# Reading a nanobody's interface with MsrA

The target is peptide methionine sulfoxide reductase MsrA.

Target sequence: MNDAQRRETATFAAGCFWGVEAAFRAVKGVVATRVGYTGGWKERPTYEEVCSRTTGHAEAVEVTFDPAQLSYDELLEVFWGCHDPTQLNRQGPDVGTNYRSAIFCHSVRQELAATASREREQRSGRHSRPIVTEITAAATFWQAEEYHQQYLEKRGGGSCHW

Starting nanobody, numbered sequentially along its chain: QVQLQESGGGLVQAGGSLRLSCAASGTLFSLYPMGWYRQAPGKQREWVAGITPTGITGYADFVKGRFTISRDNAKNTVFLQMNSLKPEDTAVYYCNRIGSRFEGDDVPWGKGTQVTVSS

A model of the two together, with the target as the first chain:
């Protein structure tokens, strides 16, 4: 037995990644998070390039978790609960393809789980409009600059509102 | 194994049009962003256009509205409509998935399709 635990990675986009990261970091079984850009075509994008909406990237959170403590399905429930997944290419006042709702799957098992979860969430009665969340294969995750990482936590633990 | 086959290139006069196609084998095409790239002699391969699984598109600055990328997920095919072609568009054009793989290996580049634009 070694000190490194087997860990699983999940990647989600649900609007501005500051609040989304804070939401996932609050969950028992989440080991680490980082914020960044994924799902587009521009290599090594800057924050400014992503905000111009020319890179195809979404603002995303990569979550490392312990599957013995926290299931991927439980992370999906956090995901659905932290944003409005019926808003196409926007999240509240944040307008643009970089703020889209998306799940970036790291395996066939995650893709199947995400698809089934979206169907359940659609039928849940919690949403009056169709869910528009993109389900796609995980791609290179471009870590955002250090000042973006744990942004709300670094500001004295400021609360994340949902 | 995913394989990529580009077609639709040829010789065309400046101002003309071509439609490139890229057929992909494999079961996971619809899960990937796809891109068109080009390589002129003596130059590095460069990104031309991209399209996400749900149809969000983008283009390199030199395209300037002349090209349109599209995809048909049911047929595992991505297209590049090229209008108002210029001699500087002369290159071998390639398609590929954008970003890391979902289930392991990188997808090998195809043979590409030659586009030659005469002045």
């Amino acid at each position: 037995m070694n000190d490194a635990q087997r860990r699983e990675t999940a990647t989600f986009a649900a609007g501005c990644f500051w609040g989304v990261e804070a939401a996932f970091r609050a969950v028992k079984g989440v080991v680490a998070t980082r914020v960044g850009y994924t799902g587009g075509w521009k290599e090594r994008p800057t924050y400014e390039e992503v905000c111009s909406r020319t890179t195809g990237h979404a603002e995303a959170v990569e979550v490392t978790f312990d599957p013995a403590q926290l299931s991927y399905d439980e992370l999906l429930e956090v995901f659905w609960g932290c944003h409005d997944p019926t808003q196409l290419n926007r999240q509240g006042p944040d307008v643009g393809t970089n703020y889209r709702s998306a799940i970036f799957c790291h395996s066939v098992r995650q893709e199947l789980a995400a698809t089934a979860s979206r169907e359940r969430e659609q039928r849940s009665g919690r949403h009056s409009r169709p869910i528009v969340t993109e389900i796609t294969a995980a791609a290179t995750f471009w870590q955002a600059e250090e000042y973006h990482q744990q942004y709300l936590e670094k500001r004295g633990g400021g609360s994340c509102h949902w | 194994q995913v394989q990529l086959q580009e077609s639709g290139g040829g010789l065309v006069q400046a101002g003309g049009s071509l439609r490139l196609s890229c057929a992909a084998s494999g079961t996971l095409f619809s899960l990937y962003p796809m891109g068109w790239y080009r390589q002129a002699p003596g130059k590095q391969r460069e990104w031309v256009a991209g399209i996400t699984p749900t149809g969000i598109t983008g283009y390199a600055d030199f395209v300037k509205g002349r090209f349109t990328i599209s995809r048909d997920n049911a047929k595992n095919t991505v297209f590049l409509q090229m209008n108002s072609l210029k001699p500087e568009d002369t290159a071998v054009y390639y398609c590929n998935r954008i970003g890391s793989r979902f289930e392991g290996d990188d997808v090998p580049w195809g043979k590409g399709t030659q586009v030659t634009v005469s002045s």

Every structure and every shift in binding described here is a computational prediction, unconfirmed by experiment.

## CDR2 and CDR3 along the target's strand and loops

The binder's I51 grazes target W41, its P53 grazes target E134 and T136, and its I56 rests against target T97 and R100. What happens with I51T, P53G and I56M together?

Predicted affinity falls sharply from that of the starting design. The variant has no reliable modelled pose, and the loss cannot be assigned to any one change.

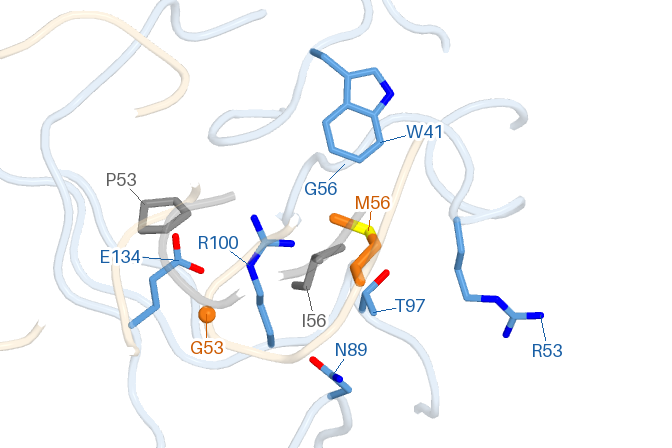
I56M and P53G, with old side chains gray, new ones orange, and target residues including T97, R100 and E134 blue. These views use one predicted model apiece and draw its polar contacts as dashes; some don't hold up in repeat predictions, and the text doesn't count them.

Binder G50, in CDR2, only just reaches target W41. What does G50V do?

It is expected to reduce affinity greatly. No dependable binding geometry emerges, but a branched side chain may crowd a spot where glycine takes almost no room.

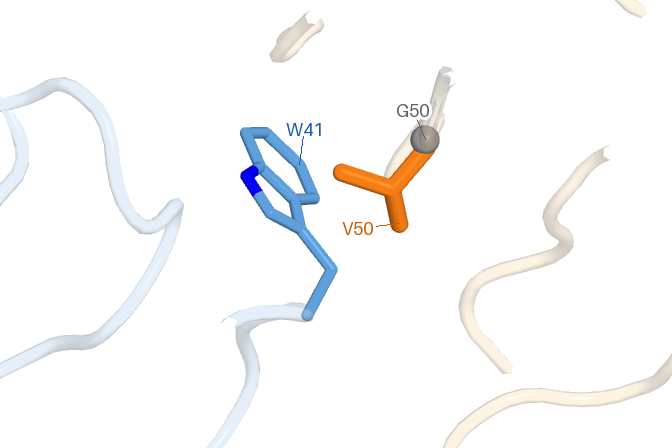
G50V beside target W41, with the variant laid onto the earlier design's pose.

In CDR3, binder S100 lightly touches target A138, A139 and T140. How does S100D fare?

Predicted affinity falls, and the aspartate's placement is uncertain. These target residues offer no positive charge, so a carboxylate may lose water without gaining a partner.

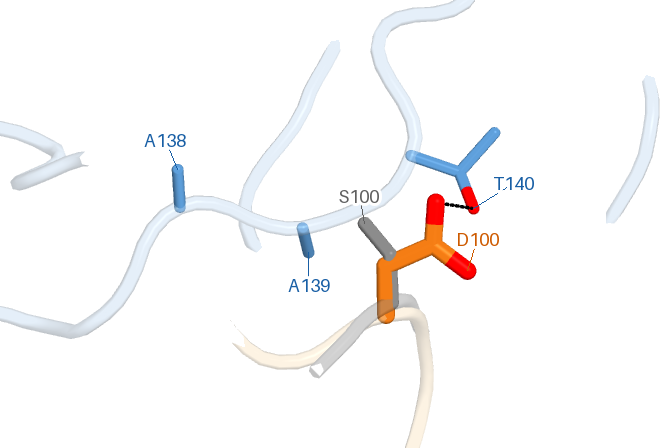
S100D near target A138, A139 and T140.

Binder T52 skims target G39, W41, G56, R100 and E134, while binder T57 and R101 brush target W41 and A138, respectively. What follows from T52Y, T57D and R101D?

The result is a large fall in predicted affinity, with no trustworthy pose. Tyrosine's bulk or the added negative charge could be responsible, but this variant cannot separate them.

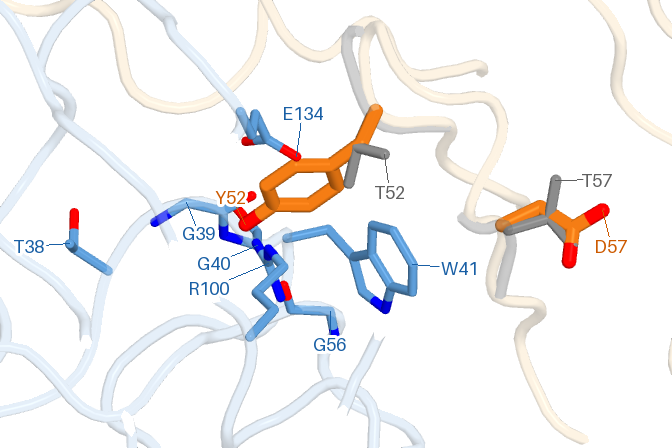
T52Y and T57D laid onto the earlier design's pose, near target residues including W41, R100 and E134.

Return to binder G50 and its faint contact with target W41. What does the single methyl group of G50A do?

Predicted affinity falls, though less than with valine. The pose is again unresolved, but a penalty that grows with side-chain size suggests a tight space.

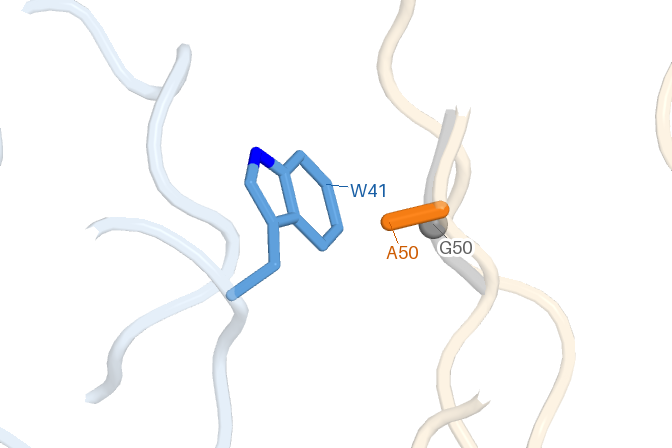
G50A beside target W41.

Binder I51 also lies at the fringe of target W41. What is the effect of I51R?

This change is expected to reduce affinity severely. The complex cannot be modelled with confidence. Position 51 usually helps fill a nanobody's own core, so a charge here may unsettle CDR2.

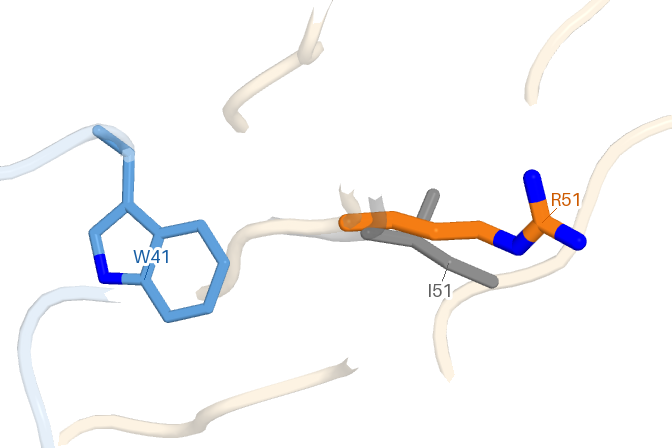
I51R near target W41.

Binder P53 makes glancing contact with target E134 and T136. How does P53Y compare?

Predicted affinity falls steeply, and no clear pose reveals the new contacts. The aromatic ring may be too large for this turn beside the target's strand.

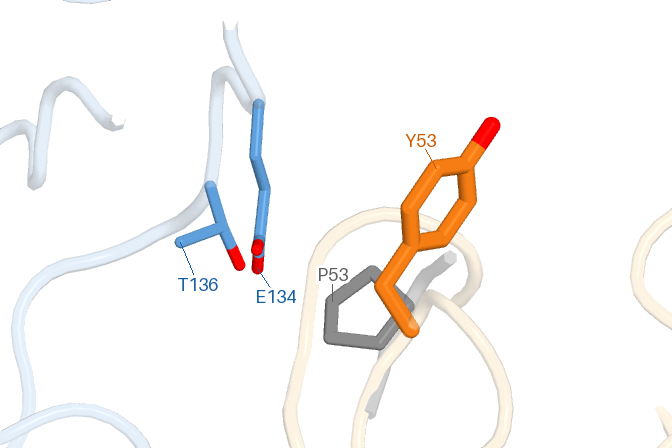
P53Y near target E134 and T136.

Binder I51 and T57 brush target W41, and binder S100 brushes target A138 through T140. What comes of combining I51Y, T57V and S100L?

Together they are expected to reduce affinity greatly. Without a settled pose, contacts cannot explain why. The starting sequence remains the best design so far.

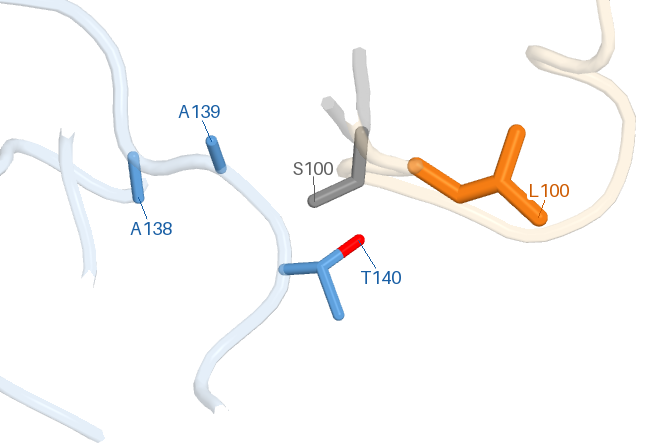
S100L near target A138, A139 and T140.

## CDR1 and CDR2 around target T136

Binder P33, in CDR1, scarcely meets target G39 and T136. What does P33R bring?

Predicted affinity rises, and P33R is carried forward. R33 packs against target G39. Elsewhere, binder T52 now packs against target W41, and binder R101 gains a backbone-to-backbone hydrogen bond with target A138. Arginine's reach, or the removal of proline's constraint, may let neighbouring loops settle closer.

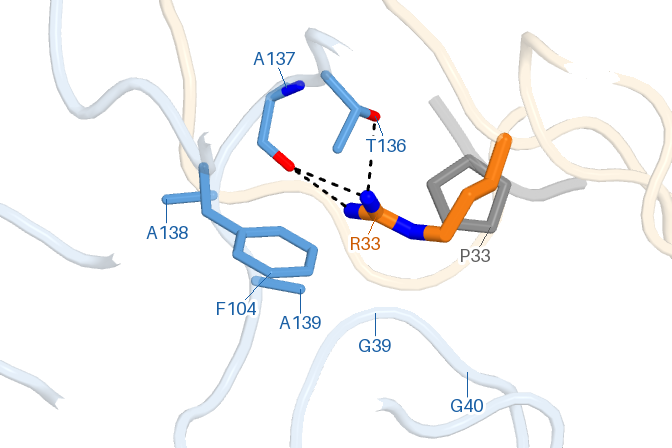
P33R among target residues including G39, T136, A137 and A138.

Binder L31 nestles against target E111, I135, T136 and A137, and its backbone hydrogen-bonds to T136 and to the backbone of A137. What happens with L31R?

Against the best design so far, predicted affinity falls. R31 keeps only the backbone bond to target T136, and binder E103 loses its packing against target V108. Leucine's compact, nonpolar shape probably fits this patch better.

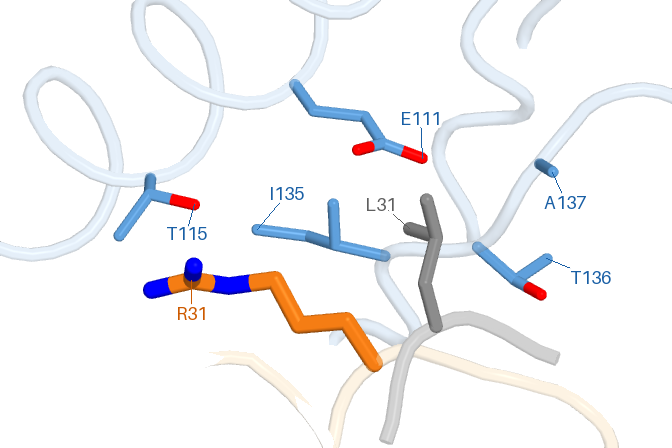
L31R with target E111, T115, I135, T136 and A137.

In the design carrying R33, binder P53 presses against target T136. What does P53G do alone?

Predicted affinity rises sharply, so G53 joins R33 in the best design so far. Glycine merely grazes target E134, and binder T54 loses its hydrogen bond to that residue, so the contacts do not explain the gain. A smaller, more flexible residue may relax the turn, consistent with tyrosine's poor showing. The earlier variant containing P53G also had I51T and I56M and lacked R33, so it could not reveal this effect.

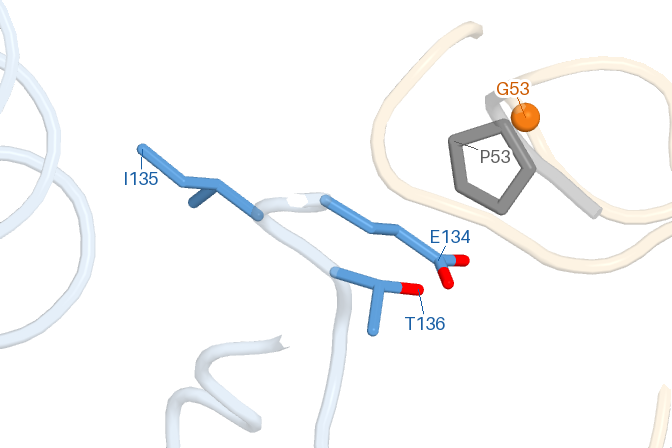
P53G beside target E134, I135 and T136.

With G53 in place, binder L31 still contacts target E111 and I135 through A137. How does L31R fare in this setting?

It is expected to reduce affinity greatly. R31 forms a salt bridge with target E111 and keeps both backbone bonds, but gives up packing against target I135, T136 and A137. Binder R33 also loses a hydrogen bond to target T136, and binder E103 its packing against target S107. The charge pair apparently cannot repay these losses.

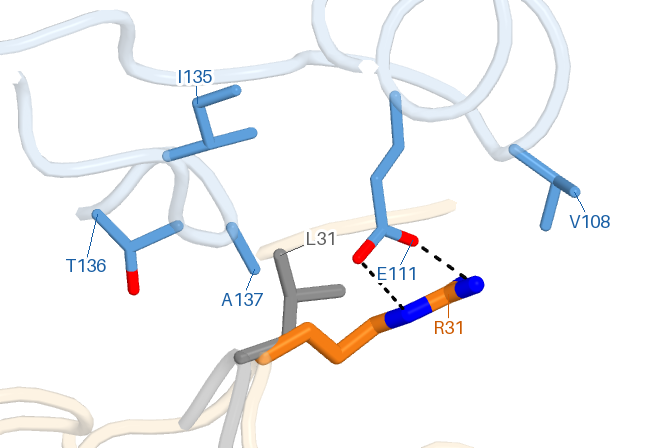
L31R with target V108, E111, I135, T136 and A137.

## CDR3 and its neighbours around target A137

Binder F102 lies against target C105, H106, S107, V108, E111 and A137. What is the consequence of F102A?

Predicted affinity falls a long way, and the binder has no convincing placement. A methyl group probably cannot cover the broad surface that the ring occupies.

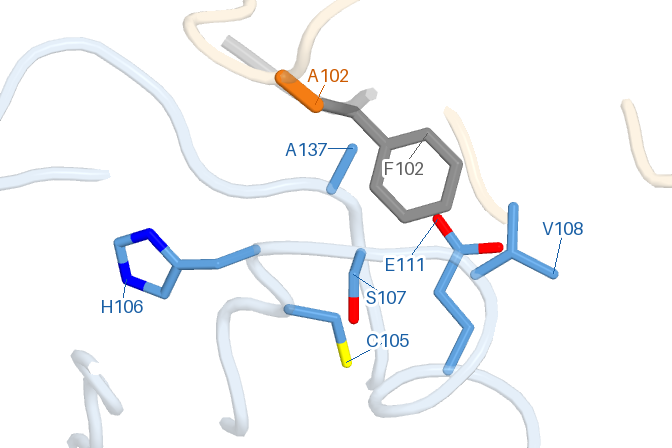
F102A with target C105 through V108, E111 and A137.

Binder R101 shares a backbone-to-backbone hydrogen bond with target A138 and leans on target A139. What does R101N do?

A large fall in predicted affinity follows. N101 holds no lasting contact with the target, while binder T54 and E103 lose their packing against target E134 and S107, respectively. Asparagine may favor a different loop shape, which would let a side-chain change break even a backbone bond.

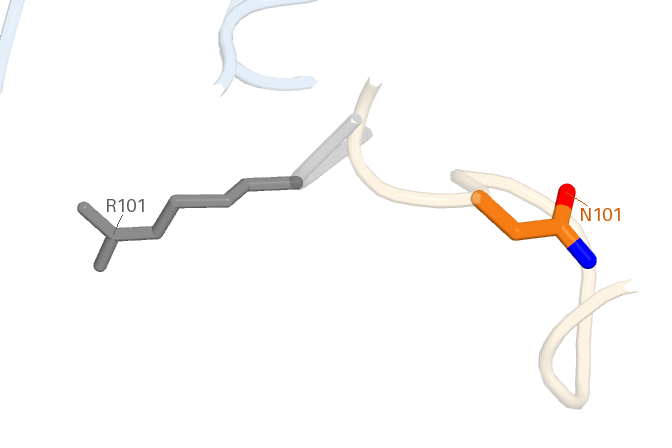
R101N, with the old binder laid onto the new pose and no target residue near enough to draw.

Binder L31 packs between target E111 and the strand residues I135 through A137. How does L31M compare?

Predicted affinity is essentially unchanged, and leucine stays. M31 preserves the packing and both backbone bonds and also reaches target C105, while binder E103 loses its packing against target S107. A similarly sized nonpolar side chain seems to do the same job.

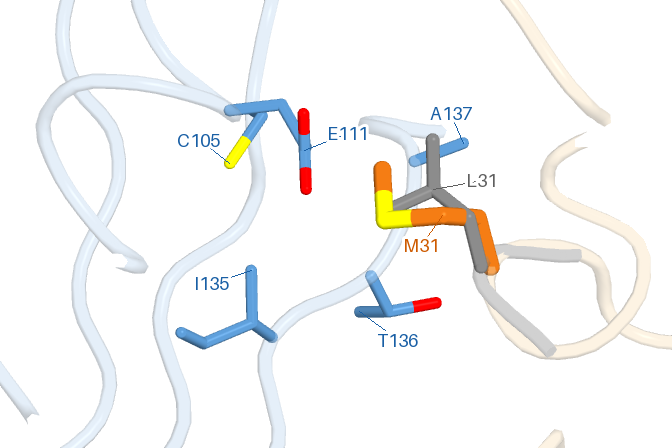
L31M with target C105, E111, I135, T136 and A137.

Binder I51 grazes target W41, binder R101 engages target A138 and A139, and binder F102 covers target C105 through V108, E111 and A137. What results from I51V, R101T and F102M together?

The combination is expected to enhance affinity, and all three changes are kept. V51 still only brushes target W41. T101 retains arginine's contacts and adds a side-chain hydrogen bond to the backbone of target A138, to which binder R33 now also bonds. M102 covers the same patch apart from target E111. The added hydrogen bonds may steady the interface, but no single change can be credited.

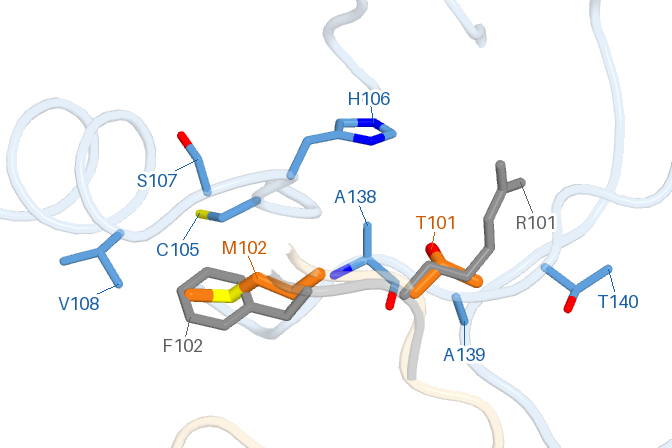
F102M and R101T with target C105 through V108 and A138 through T140.

## The interface as a whole

The best design overall carries P33R, I51V, P53G, R101T and F102M. Its predicted affinity is far above that of the start, and its interface is modelled with confidence.

Its sequence: QVQLQESGGGLVQAGGSLRLSCAASGTLFSLYRMGWYRQAPGKQREWVAGVTGTGITGYADFVKGRFTISRDNAKNTVFLQMNSLKPEDTAVYYCNRIGSTMEGDDVPWGKGTQVTVSS

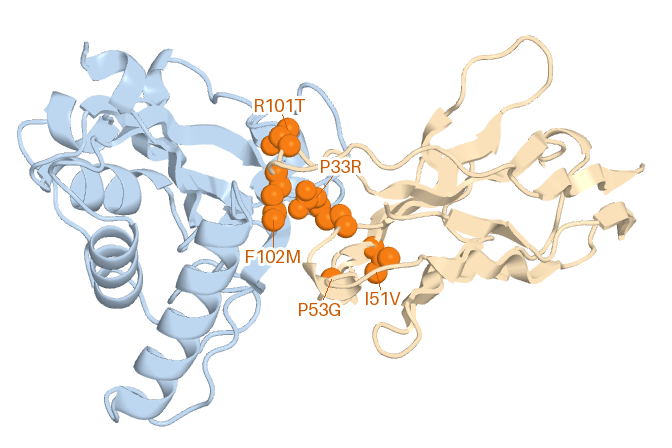
The whole final complex, with the target pale blue, the binder pale orange, and side chains that differ from the start as orange spheres.

The predictions favor a binder that hydrogen-bonds to target T136 through A138, largely along their backbone, using binder L31, R33 and T101. Beside these bonds, they favor sizeable nonpolar side chains: leucine or methionine at binder position 31, and phenylalanine or methionine at 102. Threonine at 101 and methionine at 102 are supported only in combination with V51. Binder W47, T52 and I98 pack around target W41, and binder I56 rests against target T97 and R100.

In CDR2, the predictions favor glycine at 50 and 53 and an aliphatic residue at 51. Across the binder, they argue against added bulk at 50 or 53, arginine at 31 or 51, aspartate at 100, asparagine at 101 and alanine at 102.